# Designing a minibinder for a DUF6881 domain-containing protein from Oscillospiraceae

Target sequence: MQYYMIEWDHEEEDEPWKLYLELDSRGCPRRKVEVFRVGVYQSFDDLDEPPTDPRQAAGSEGNVTALNRVQFDDVWEQSRQMPDGFMGMFF

Starting binder sequence: SEEEYVERLKEEIREDAEEVERTVEEGSSEADLREILRLLIRIRDLLREIIETGYALDEEEERYYRTIDGDLAELIDYQEKLVEIAERRRRRQ

Predicted complex (target, then binder):
């Protein structure tokens, strides 16, 4: 698995300004996290997408940063909508 | 009894919270996001009903539930933003 983060300098609220990618050895996305300017995360894991080149996906405006698994997993867990212990809040 | 009523409300909250967690695991479609939002709002309504009856709550427990009510408001606001983003993206495609 290879891990990347792409970030763009735009202010559109309904387009991600950060994209986290987990790519397999063929470059196919296995997990993604989209981060929006309004402060919400959206995660995806049942992907059927062709190989992705992070540099091409970033385009001329994007910055690509290589990550390790721990860095990606931290963001993945943050992208879960419910806080840790959500069930414990009620009992 | 009022005590039995409150316990029934607590069980309904637990069931709804379990369904929220299952729906989160199942996916991120617009429909899934809306169902999560609906369930969070229902949980908050049930919690408010428990607080308003006051029957089974001491002062510390009531303060705890009011803290949870505030946390739920924040979760609902977060979820509303997710639903709004999903809706806008669908309309563009």
């Amino acid at each position: 698995m290879q891990y990347y983060m792409i970030e763009w300098d735009h202010e559109e609220e309904d387009e991600p300004w950060k994209l986290y990618l987990e790519l397999d050895s063929r470059g196919c996305p296995r997990r993604k996290v989209e981060v929006f300017r309004v402060g919400v995360y959206q995660s995806f894991d049942d992907l059927d997408e062709p190989p992705t080149d992070p540099r091409q996906a970033a385009g001329s405006e994007g910055n690509v940063t290589a990550l390790n698994r721990v860095q990606f997993d931290d963001v993945w867990e943050q992208s879960r909508q419910m806080p840790d212990g959500f069930m414990g809040m009620f009992f | 009894s009022e005590e039995e009523y409150v316990e029934r409300l607590k069980e309904e909250i637990r069931e709804d919270a379990e369904e929220v967690e299952r729906t989160v695991e199942e996916g991120s479609s617009e429909a899934d996001l809306r169902e999560i939002l609906r369930l969070l709002i229902r949980i908050r309504d049930l919690l408010r009903e428990i607080i308003e009856t006051g029957y089974a709550l001491d002062e510390e427990e009531e303060r705890y539930y009011r803290t949870i009510d505030g946390d739920l408001a924040e979760l609902i606001d977060y979820q509303e933003k997710l639903v709004e983003i999903a809706e806008r993206r669908r309309r563009r495609q």

Every structure here is a model, and every binding outcome is a prediction drawn from those models rather than a measurement.

## Along the binder's helices

Problem, trial 1. If D71H/L82I goes into the starting binder, is the predicted complex more or less stable?

Solution. About equally stable. Both changes lie in helix 3. Like the aspartate, H71 only grazes target M89. I82 keeps the leucine's contact with target V40 but leaves target Q81, and binder Q79 loses its hydrogen bond to Q81, apparently at little net cost. The starting design stays.

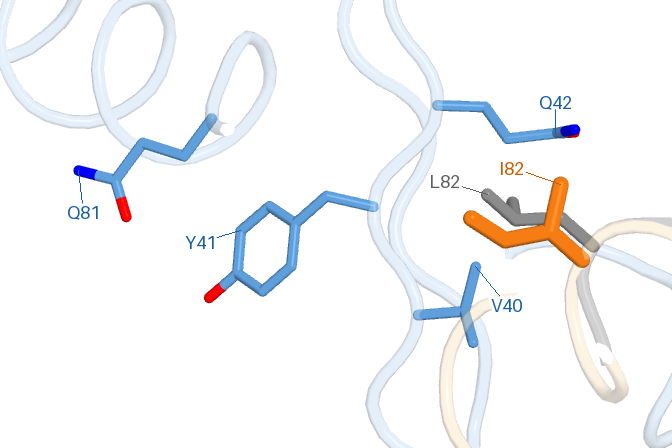
L82I near target V40, Y41, Q42 and Q81, with the old side chain gray, the new one orange and target residues blue. Each close-up shows one of several predicted models, with close polar atoms joined by dashes; the text counts only contacts that most of the models share.

Problem, trial 2. Does predicted binding survive A17I intact?

Solution. Yes, intact, though no better, so the change is dropped. In helix 1, A17 rests against target F86, M87 and F90. Isoleucine keeps F86 and M87 but loses F90, and binder E18, E21 and I43 also give up contacts. The extra hydrophobic bulk seems tolerated but unproductive.

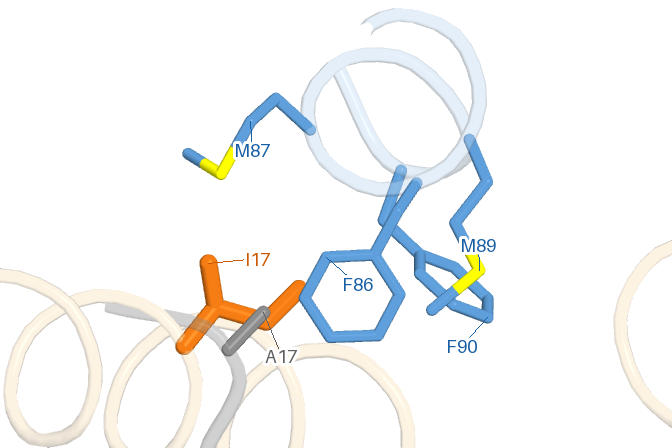
A17I beside target F86, M87, M89 and F90.

Problem, trial 3. Does E18F/L33M compromise predicted binding relative to the best design so far?

Solution. No, it matches it. On helix 1, F18 adds target F91 to the glutamate's contact with M87. On helix 2, M33 settles against target Q42, which leucine only brushed. Binder Q79 and L82 lose their hold on target Q81, perhaps offsetting the gains. Neither change is kept.

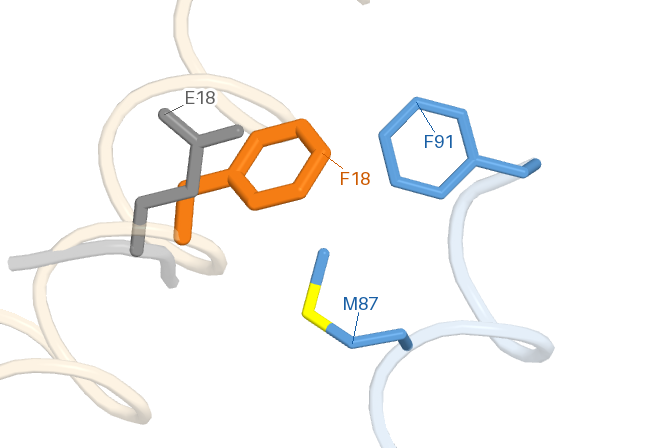
E18F beside target M87 and F91.

Problem, trial 4. With V20T in the binder, is the modelled complex more or less stable?

Solution. About equally stable. V20, in helix 1, lies against target M82 and F86, while threonine touches only F86. It has valine's branched shape with a hydroxyl replacing one methyl, which may explain the tolerance. The starting design remains the best so far.

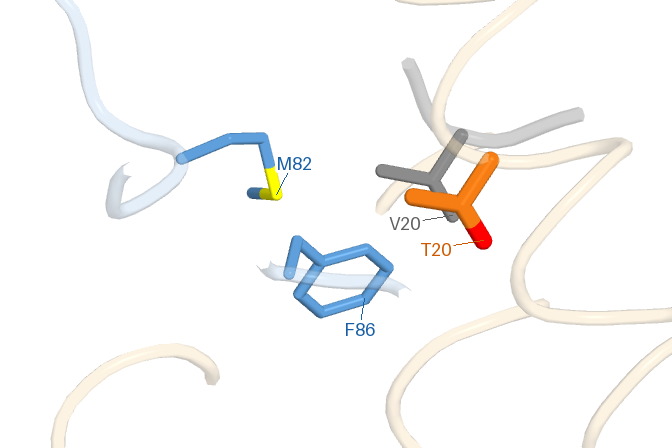
V20T beside target M82 and F86.

## Around the target's Q42

Problem, trial 5. Does predicted binding survive L82A intact?

Solution. Yes, and it improves greatly. Alanine keeps the contact with target V40 and gives up Q81, while its backbone now hydrogen-bonds to target Q42. Binder V24 also comes to rest on target R80, Q81 and M82. A small side chain probably lets the proteins settle closer, which the leucine-sized isoleucine of trial 1 would not allow. L82A is carried forward.

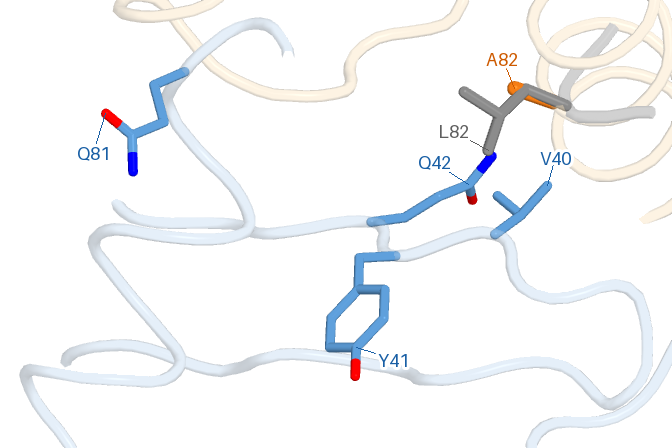
L82A beside target V40, Y41, Q42 and Q81.

Problem, trial 6. Does A86G compromise predicted binding relative to the best design so far?

Solution. Yes, severely, and it is discarded. Binder A86 only skims target Q42, and glycine makes no lasting contact. Farther off, binder loop residue S28 loses its contact with Q42 and its hydrogen bonds to the backbone of target S43. Glycine favors helices much less than alanine does, so it may loosen helix 3 and disturb the fit nearby.

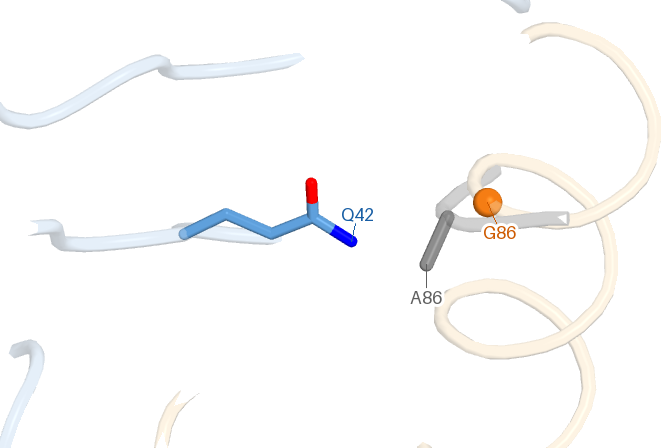
A86G beside target Q42.

Problem, trial 7. If E18D/S28G/L75S/R92K goes into the binder, is the predicted complex more or less stable?

Solution. Much less stable, so the set is dropped. G28 gives up the serine's contacts with target Q42, S43 and F44. In helix 3, the small, polar S75 keeps target P83 but no longer covers the hydrophobic M82 and F86. D18 loses a marginal contact, and K92 retains the salt bridges to target D14 and E15. Positions 28 and 75 are the likeliest culprits, though neither is isolated.

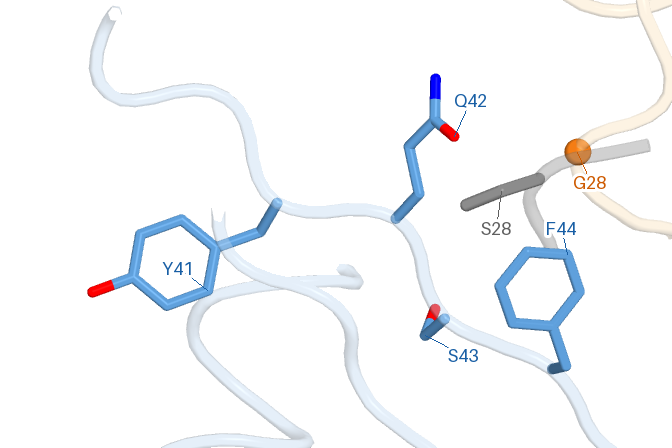
S28G beside target Y41, Q42, S43 and F44.

## Facing the target from R80 to F91

Problem, trial 8. Does predicted binding survive V20D/L40M/I43V/L75Y intact?

Solution. No, it weakens drastically, and no reliable bound arrangement emerges. The original residues, spread over all three helices, covered target M82, P83, F86 and F90. Aspartate would put a charge against this oily surface, and tyrosine might crowd it, but the blame cannot be assigned. None is kept.

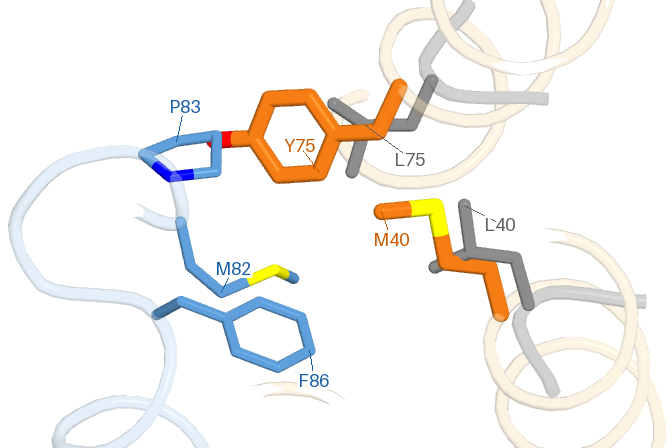
L75Y and L40M beside target M82, P83 and F86.

Problem, trial 9. Does E15A/E18M/V20T/D71T compromise predicted binding relative to the best design so far?

Solution. No, it is an improvement, and all four changes are carried forward. M18 lies against target M87 and F91, where glutamate only brushed M87. T71 makes firmer contact with target M89 than aspartate did. T20 keeps target M82 and F86, and binder position 15 stays clear of the target. Removing acidic groups beside hydrophobic residues plausibly helps, but the credit belongs to the set.

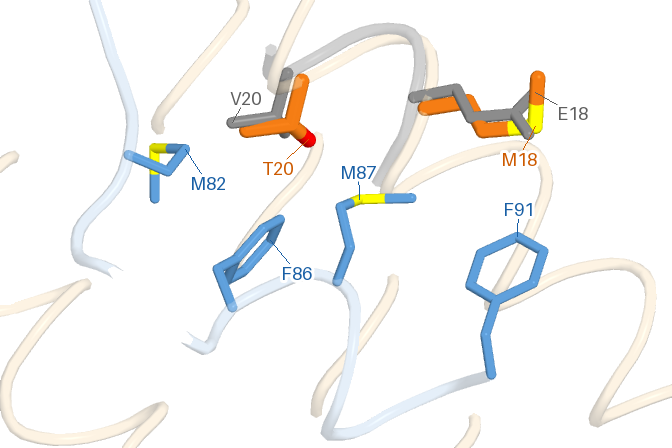
V20T and E18M beside target M82, F86, M87 and F91.

Problem, trial 10. With E21P/E25Y/A82H/A86E in the binder, is the modelled complex more or less stable?

Solution. Far less stable, with no dependable placement on the target, so the set is rejected. E21 had rested on target M82, F86 and M87, and the backbone of E25 had hydrogen-bonded to target R80. Proline could disrupt helix 1, while histidine and glutamate add bulk where alanines faced target Q42. Any of these might contribute.

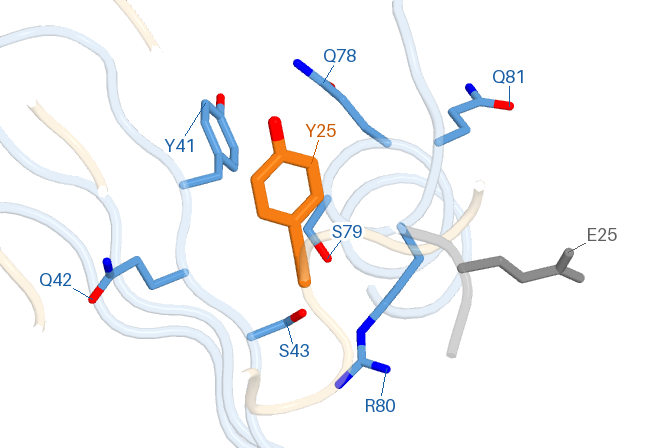
E25Y laid onto the earlier design's pose, with target Y41, Q42, S43, Q78, S79, R80 and Q81.

Problem, trial 11. Does predicted binding survive K10W/Y64R intact?

Solution. Yes, and it improves, so both changes are kept. K10, in helix 1, had no persistent contact, whereas tryptophan reaches target F90. R64, in helix 3, only grazes target M89, much as tyrosine did. The new aromatic contact is the more visible explanation, though the changes are not tested separately.

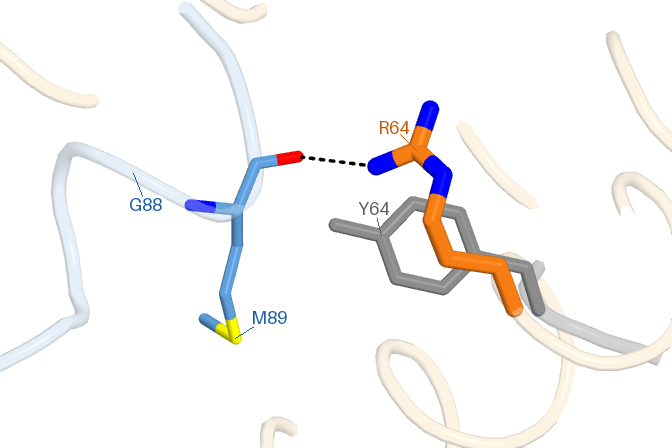
Y64R beside target G88 and M89.

Problem, trial 12. Does M18F/E21D/L40F/R92K compromise predicted binding relative to the best design so far?

Solution. Yes, severely, and none is kept. The shorter D21 loses target F86 and scarcely reaches M82 and M87. F40, in helix 2, gains target M82 as binder L75 loses it. F18 keeps the methionine's partners, and K92 pairs with target E15 instead of D14. Lost reach at 21 and crowding at 40 are both possible causes.

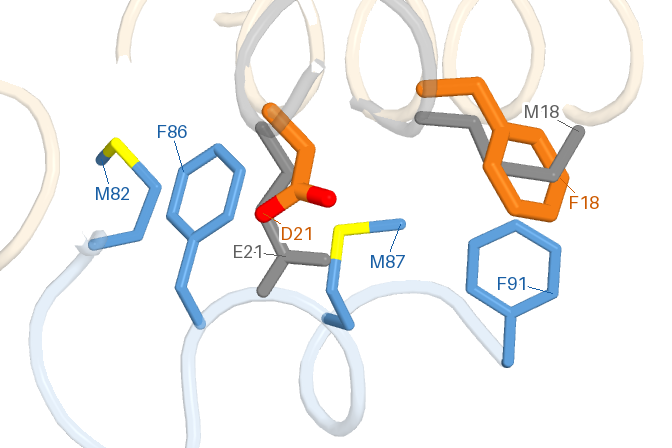
M18F and E21D beside target M82, F86, M87 and F91.

Problem, trial 13. If R14M goes into the binder, is the predicted complex more or less stable?

Solution. Less stable, so R14 stays. This helix 1 arginine lies along target F90 and F91 and hydrogen-bonds to the F90 backbone. Methionine keeps the nonpolar contacts but cannot donate that bond, and binder M18 slips off F91. The polar tip appears useful even beside hydrophobic residues.

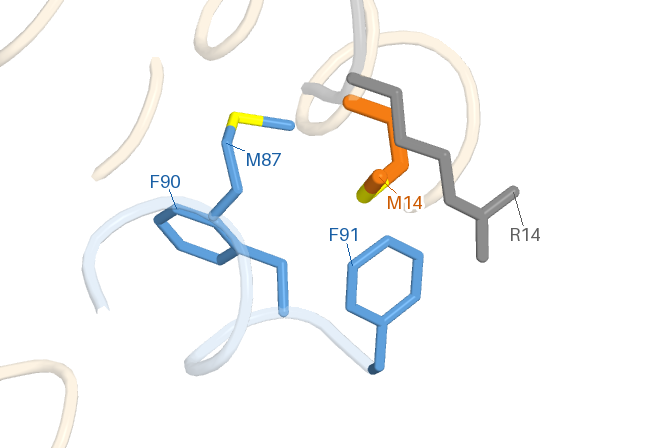
R14M beside target M87, F90 and F91.

Problem, trial 14. Does predicted binding survive A17L/M18F/T20I/K81F intact?

Solution. No, it weakens sharply, and the set is discarded. L17 adds target F91, F18 keeps its partners, and I20 loses target F86. In helix 3, F81 spreads from target V38 onto E13, F36 and V40. Yet binder W10 and R14 both lose target F90, including the hydrogen bond. Isoleucine alone was tolerated at 17, so the combined bulk may be what displaces helix 1.

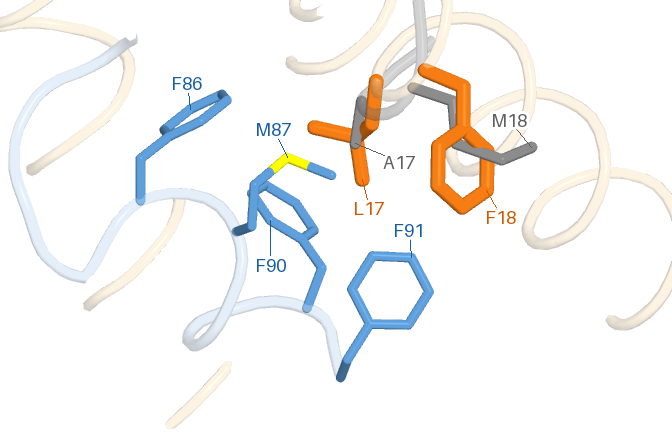
A17L and M18F beside target F86, M87, F90 and F91.

## Helix 1 and the adjoining loop

Problem, trial 15. Does E21Y/L33V/I43V/A82S compromise predicted binding relative to the best design so far?

Solution. Yes, it compromises it, and the set is dropped. Y21 keeps target M87 but loses M82 and F86, and binder R14 loses its hydrogen bond to F90. V33 gives up a faint contact, V43 still meets target F90, and S82 adds a hydrogen bond to target Q42. The losses along helix 1 may outweigh that gain.

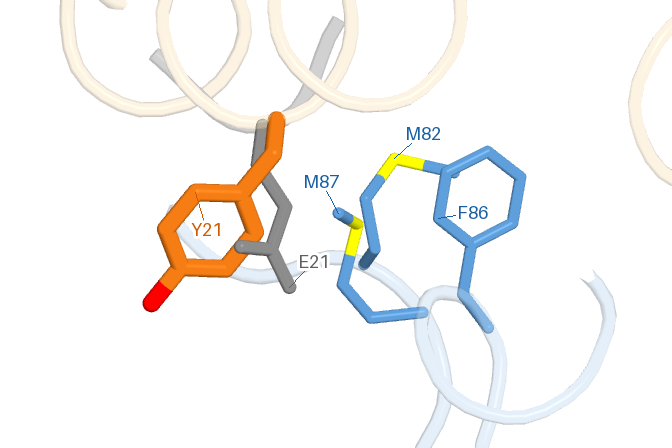
E21Y beside target M82, F86 and M87.

Problem, trial 16. With V24F/S28G in the binder, is the modelled complex more or less stable?

Solution. Much less stable, and neither is kept. F24 touches target R80, Q81 and M82, as valine did, but binder E25 loses its backbone hydrogen bond to R80 and binder L75 leaves M82. G28 loses the serine's light contacts with target S43, F44 and R80. The ring may act as a wedge, or glycine may slacken the loop, as it may have in trial 7.

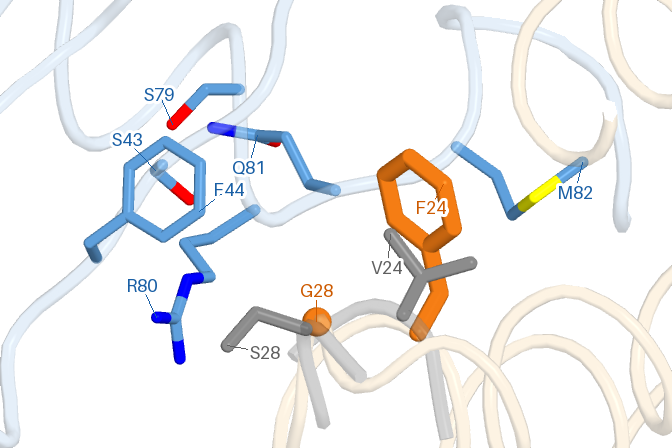
V24F and S28G beside target S43, F44, S79, R80, Q81 and M82.

Problem, trial 17. Does predicted binding survive E21W intact?

Solution. No, it weakens, so E21 stays. Tryptophan keeps target M82 and M87 but loses F86, while binder M18 leaves M87 and binder L75 leaves M82. Aspartate and tyrosine also lost F86, which suggests that glutamate's length and flexibility fit here better than a shorter chain or a ring.

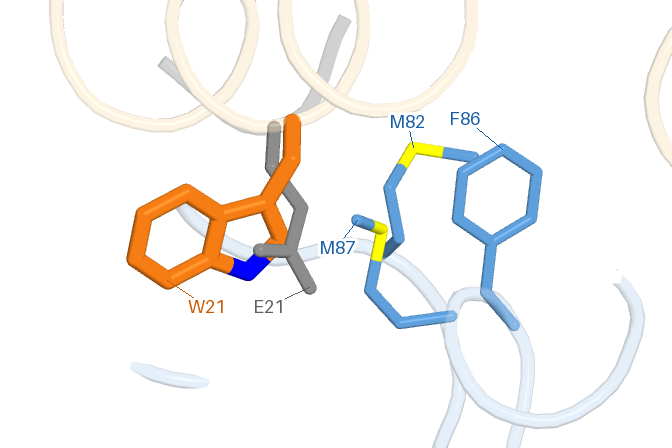
E21W beside target M82, F86 and M87.

## What the target wants from a binder

The best design overall comes from trial 11 and carries K10W/E15A/E18M/V20T/Y64R/D71T/L82A. It is predicted to bind far better than the start, with a confidently modelled interface.

Final binder sequence: SEEEYVERLWEEIRADAMETERTVEEGSSEADLREILRLLIRIRDLLREIIETGYALDEEEERRYRTIDGTLAELIDYQEKAVEIAERRRRRQ

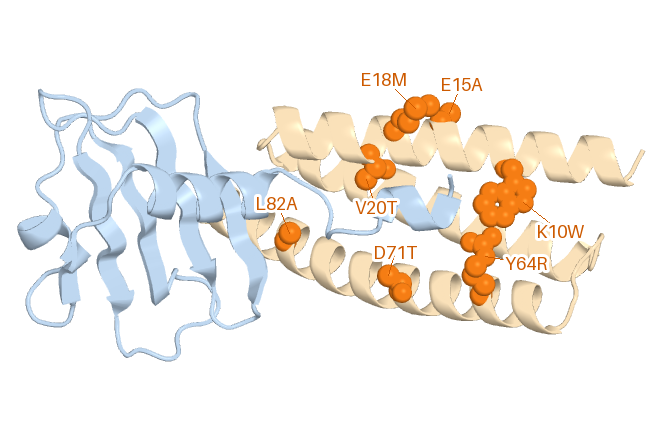
The final complex, with the target pale blue, the binder pale orange and side chains that differ from the start as orange spheres.

The predictions favor close-fitting cover for the target's hydrophobic M82, F86, M87, M89, F90 and F91. Binder A17, valine or threonine at 20, V24, L40, I43, I68 and L75 supply much of it. W10, M18 and T71 extend it, though each arrives with other changes. Arginine suits position 14, where it bonds to the target backbone, and glutamate suits 21.

Along the target's strands, the predictions favor alanine at binder 82, the clearest single gain, and alanine over glycine at 86. Binder Y78 and I85 cover target V40, while R89 and R92 pair with target E34 and D14.

The models argue against tryptophan at 21 and methionine at 14. From combined changes, they also caution against glycine at 28, charge at 20, replacing L75 or E21, and enlarging several helix 1 side chains at once.